The target is subunit NDUFA2 from Blastocystis, with the sequence: MAWRYKLGKCLQEVRFLYCESSAGSKGVRDFIEKQYYSLKAMNPILPIIVRECDGTRAKVLARYDYNNMRELDLEDMTDKEVENCMKRLVEIGEVMPKCPTAIPRPESVV

The binder is a nanobody, whose starting sequence is: EVQLVESGGGVVQPGGSLRLSCVASRITLKNYIIAWYRQTPGNQRDWLATIWEAGLTDYADSVKGRFTVSRDNAKNTVYLQMNSLRPEDTALYYCRDLNTPYWGQGTLVTVSS

Residues are numbered sequentially along each chain, not by an antibody scheme. The site comprises a strand of the target (Arg70, Glu71, Leu72 and Asp73), a helical face (Asn84, Cys85, Arg88, Glu91, Ile92 and Val95) and the loop residue Arg57. The nanobody initially meets the helix and part of the strand with CDR2, and the strand and loop with CDR3. All structures and outcomes here are computed, so gains and losses reflect predictions rather than measured affinities.

The first trial changes the binder's glutamate 53 to proline, in CDR2, and gives a large predicted loss. Glu53 forms a salt bridge with the target's Arg70 and lies against both that residue and Ile92, whereas the variant cannot be placed reliably. Proline removes the charge and constrains the backbone, and either effect could be responsible.

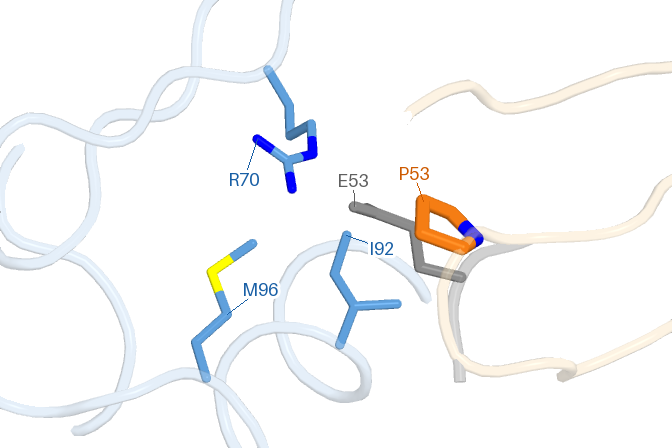
Glutamate 53 to proline, overlaid on the earlier pose near Arg70, Ile92 and Met96, with the old side chain gray, the new one orange and target residues blue. The close-ups each come from a single predicted structure, whose polar contacts are dashed; the discussion ignores those that don't recur across predictions.

Changing alanine 54 to leucine, also in CDR2, leads to a predicted loss. Alanine only grazes the target's Val95, while leucine rests against it, and the binder's Trp47 gains contact with the target's Glu81. These added contacts do not explain the decline.

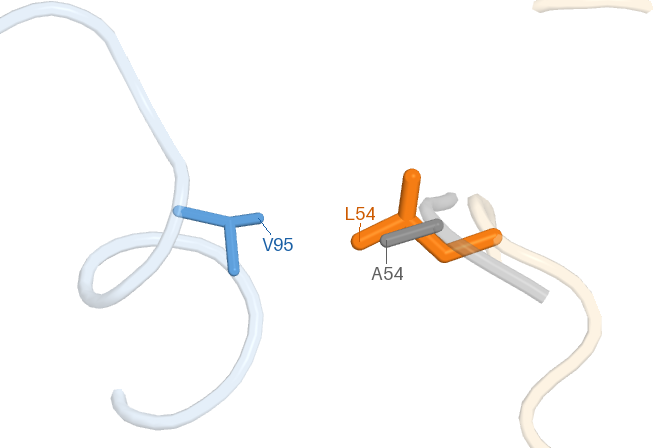
Alanine 54 to leucine, beside the target's Val95.

In CDR1, the substitution of isoleucine 33 to methionine produces a large predicted gain. Isoleucine scarcely reaches the target's Leu72, but methionine packs against both Leu72 and Arg70. Its longer, unbranched side chain probably spans the gap to the strand, where it can meet nonpolar surface. This variant becomes the best design so far, and Met33 is carried forward.

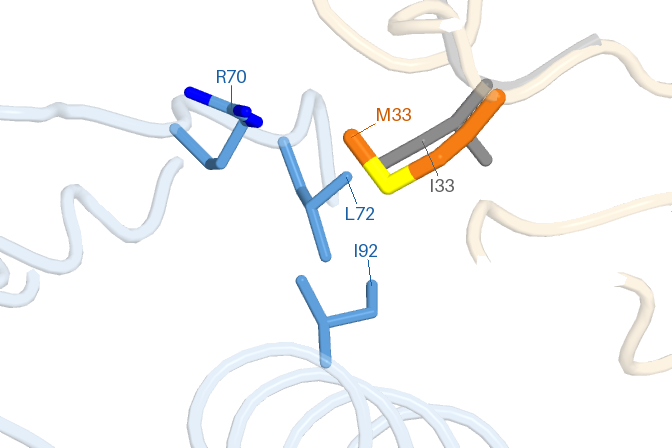
Isoleucine 33 to methionine, with the target's Arg70, Leu72 and Ile92.

The next trial takes tryptophan 52 to tyrosine, at a large predicted loss. This CDR2 tryptophan sits against the target's Leu72, Cys85, Arg88 and Ile92, bridging strand and helix. With tyrosine, no dependable binding mode emerges, perhaps because its smaller ring cannot cover both surfaces.

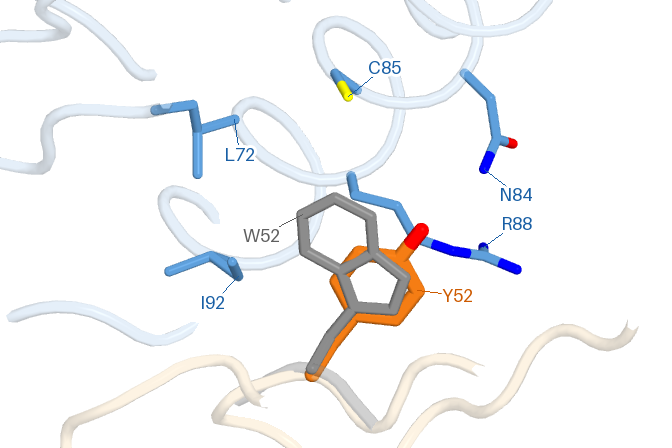
Tryptophan 52 to tyrosine, overlaid on the earlier pose among the target's Leu72, Asn84, Cys85, Arg88 and Ile92.

A change of tryptophan 52 to phenylalanine likewise brings a large predicted loss. The well-defined fit between strand and helix again gives way to an uncertain placement. Since phenylalanine has no hydroxyl, tyrosine's polarity is unlikely to be the whole problem; the size and shape of the indole seem to matter.

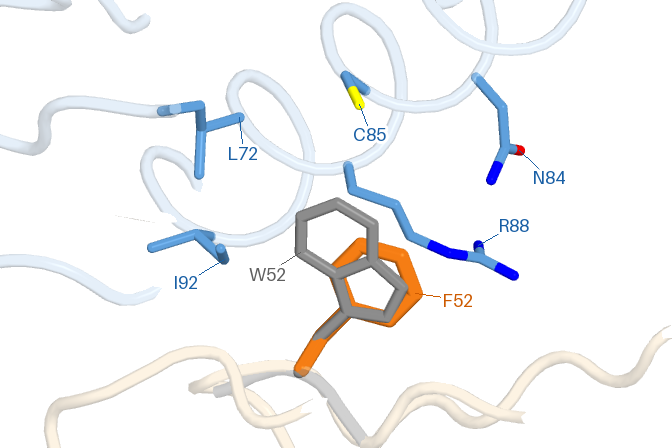
Tryptophan 52 to phenylalanine, superposed on the earlier pose with the target's Leu72, Asn84, Cys85, Arg88 and Ile92.

Converting aspartate 58 to asparagine, in CDR2, results in a large predicted loss. Asp58 makes a hydrogen bond to the target's Asn84 and a salt bridge to Arg88, and the variant has no reliable modelled position. Asparagine preserves the size and can still form hydrogen bonds, which points to the negative charge as the important property.

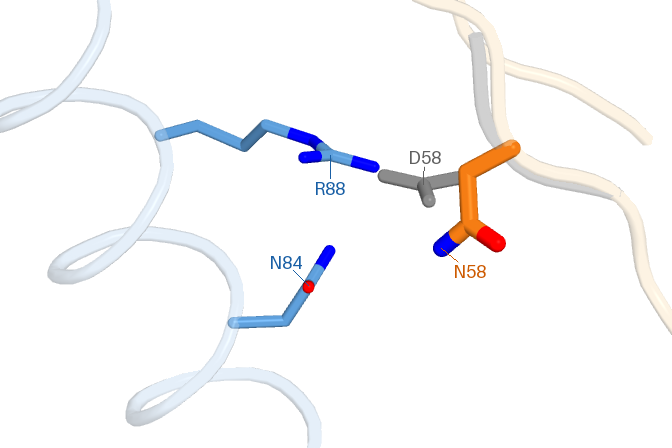
Aspartate 58 to asparagine, overlaid on the earlier pose by the target's Asn84 and Arg88.

Alanine 54 to leucine is tried again, now alongside Met33, and the predicted loss is large. Where alanine just brushes the target's Val95, leucine presses on Val95 and Ile92, but the binder's Glu53 no longer packs against Arg70. Extra bulk may shift the loop unfavorably, an interpretation that would accommodate both leucine trials.

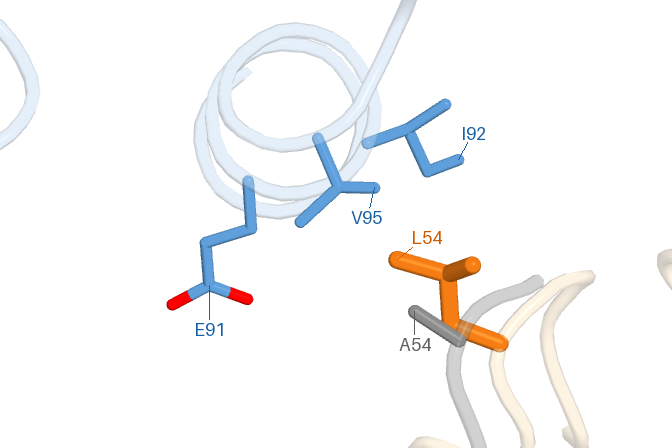
Alanine 54 to leucine, with the target's Glu91, Ile92 and Val95.

At the base of CDR3, arginine 96 to aspartate incurs a large predicted loss. Arg96 forms a salt bridge with the target's Asp73, and the variant settles into no trustworthy arrangement. The reversal would put negative charges face to face, plausibly replacing attraction with repulsion.

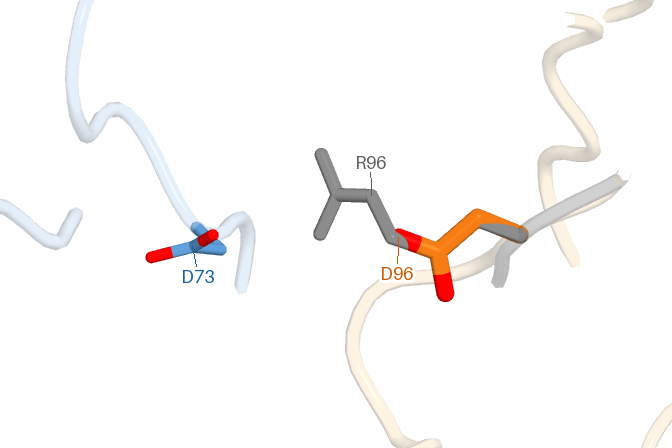
Arginine 96 to aspartate, superposed on the earlier pose opposite the target's Asp73.

Further along CDR3, threonine 100 to serine yields a predicted gain. Both residues make only marginal contact with the target's Asp73, so the contacts offer no explanation. Removing a methyl group might ease the loop's conformation, though this is conjecture. The best design so far now carries Met33 and Ser100.

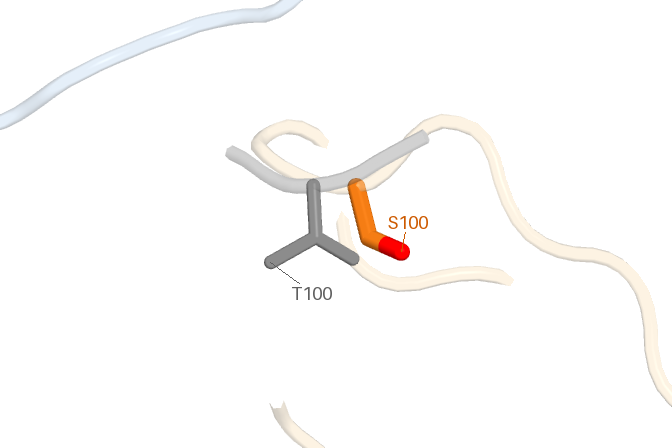
Threonine 100 to serine, with no target residue near enough to be drawn.

A trial of leucine 98 to tryptophan, in the same loop, returns a large predicted loss. Leu98 lies against the target's Leu72 while its backbone hydrogen-bonds to that of Asp73; with tryptophan, the binding mode is uncertain. The bulky ring may prevent the close approach that this backbone pairing requires.

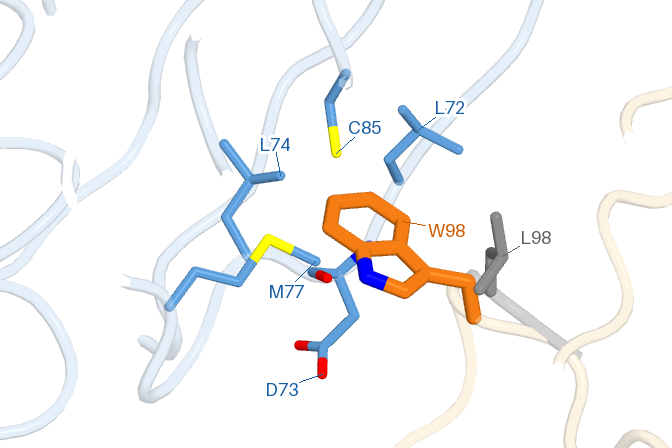
Leucine 98 to tryptophan, overlaid on the earlier pose with the target's Leu72, Asp73, Leu74, Met77 and Cys85.

Back in CDR2, glutamate 53 to tryptophan causes a large predicted loss. Glutamate's contacts with the target's Arg70 and Ile92 give way to a complex that cannot be modelled with confidence. Tryptophan offers more nonpolar surface, but it cannot form the salt bridge and may fit the space poorly.

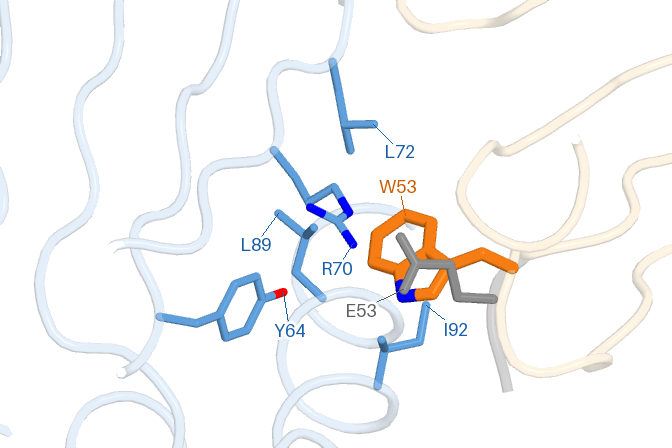
Glutamate 53 to tryptophan, among the target's Tyr64, Arg70, Leu72, Leu89 and Ile92.

For threonine 57 to glycine, also in CDR2, the outcome is a large predicted loss. Thr57 hydrogen-bonds to the target's Arg88 through its backbone, which glycine could in principle do too, yet the variant finds no dependable position. Glycine's flexibility may loosen the segment that presents this bond.

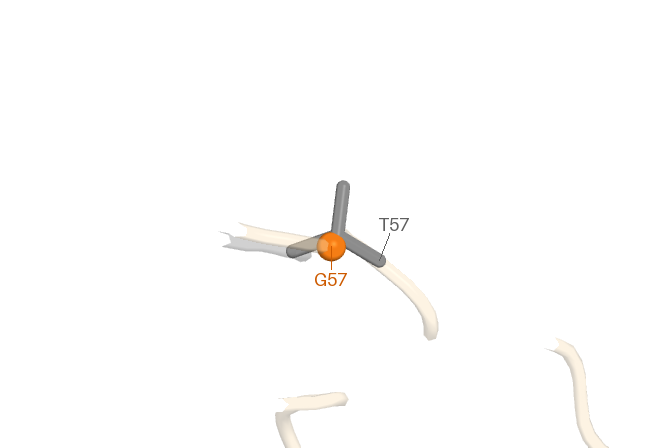
Threonine 57 to glycine, superposed on the earlier pose, with no target residue close enough to be drawn.

Shortening glutamate 53 to aspartate gives a large predicted loss. Aspartate keeps the salt bridge to the target's Arg70 and the contact with Ile92, but ceases to pack against Arg70. The binder's Asn99 meanwhile gains a hydrogen bond to the target's Lys59 and contact with Leu72, without compensating. Taken with proline and tryptophan, this suggests that position 53 needs glutamate's reach as well as its charge.

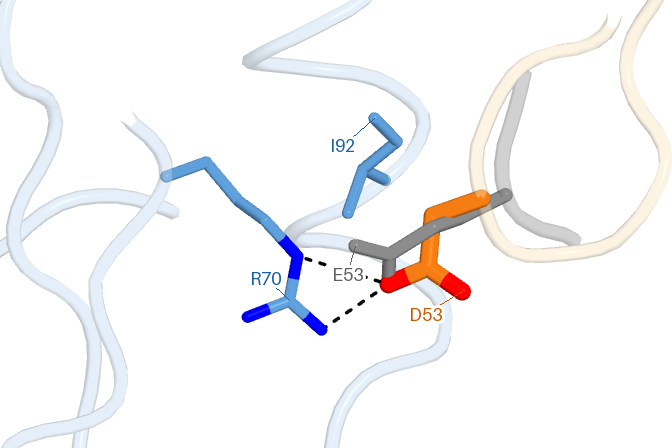
Glutamate 53 to aspartate, with the target's Arg70 and Ile92.

With tryptophan 52 to asparagine, a large predicted loss follows. The ring that contacts the target's Leu72, Cys85, Arg88 and Ile92 is gone, and the nanobody's placement becomes unreliable. A small polar amide would probably leave this largely nonpolar patch unfilled.

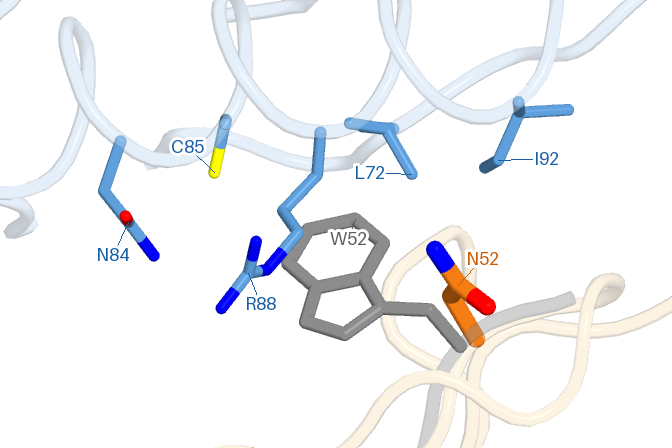
Tryptophan 52 to asparagine, overlaid on the earlier pose near the target's Leu72, Asn84, Cys85, Arg88 and Ile92.

Nearby in CDR2, leucine 56 to tyrosine registers a large predicted loss. Leu56 rests on the target's Arg88, whereas the variant has no well-supported binding mode. Aromatic rings often stack on arginine, but here the longer, rigid side chain may crowd the helix.

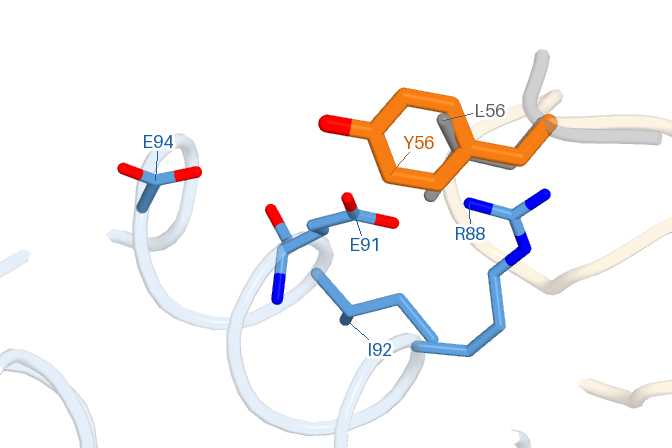
Leucine 56 to tyrosine, superposed on the earlier pose by the target's Arg88, Glu91, Ile92 and Glu94.

Changing tryptophan 52 to glutamate leads to a large predicted loss. Although an acid might pair with the target's Arg88, no reliable arrangement replaces tryptophan's fit across strand and helix. As with the other replacements here, lost indole surface is the likely cause, perhaps compounded by placing a charge beside Leu72 and Ile92.

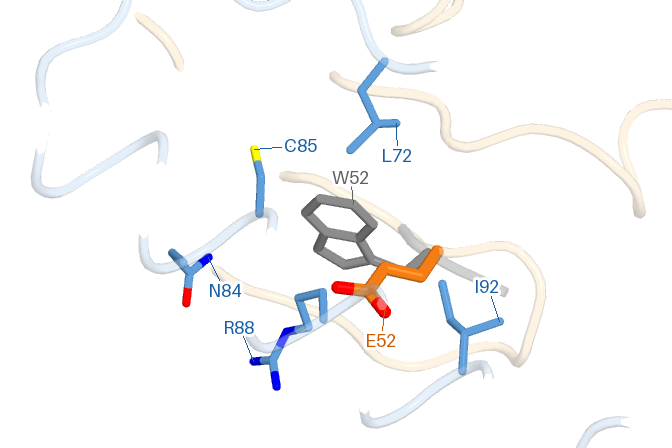
Tryptophan 52 to glutamate, overlaid on the earlier pose with the target's Leu72, Asn84, Cys85, Arg88 and Ile92.

The best design overall combines isoleucine 33 to methionine with threonine 100 to serine. It shows a large predicted gain over the start, and its interface is modelled with confidence.

Its sequence is: EVQLVESGGGVVQPGGSLRLSCVASRITLKNYMIAWYRQTPGNQRDWLATIWEAGLTDYADSVKGRFTVSRDNAKNTVYLQMNSLRPEDTALYYCRDLNSPYWGQGTLVTVSS

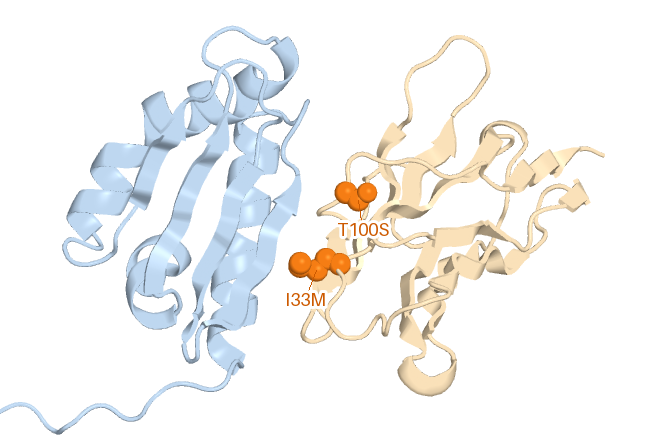
The final complex, with the target pale blue, the binder pale orange and the side chains that differ from the start as orange spheres.

Against this target, the predictions favor a binder that covers the surface between strand and helix with tryptophan at position 52, and reaches the target's Arg70 and Leu72 with a long, flexible methionine at 33. Around this core they favor complementary charges: the binder's Glu53 opposite Arg70, Asp58 opposite Arg88, and Arg96 opposite Asp73. Leucines at 56 and 98 supply nonpolar contact of moderate size, the backbones of Thr57 and Leu98 provide hydrogen bonds, and serine is preferred to threonine at 100 for reasons that remain unclear. The predictions disfavor smaller residues at 52, removing or reversing the paired charges, shortening the acid at 53, glycine at 57, and added bulk at 54, 56 or 98.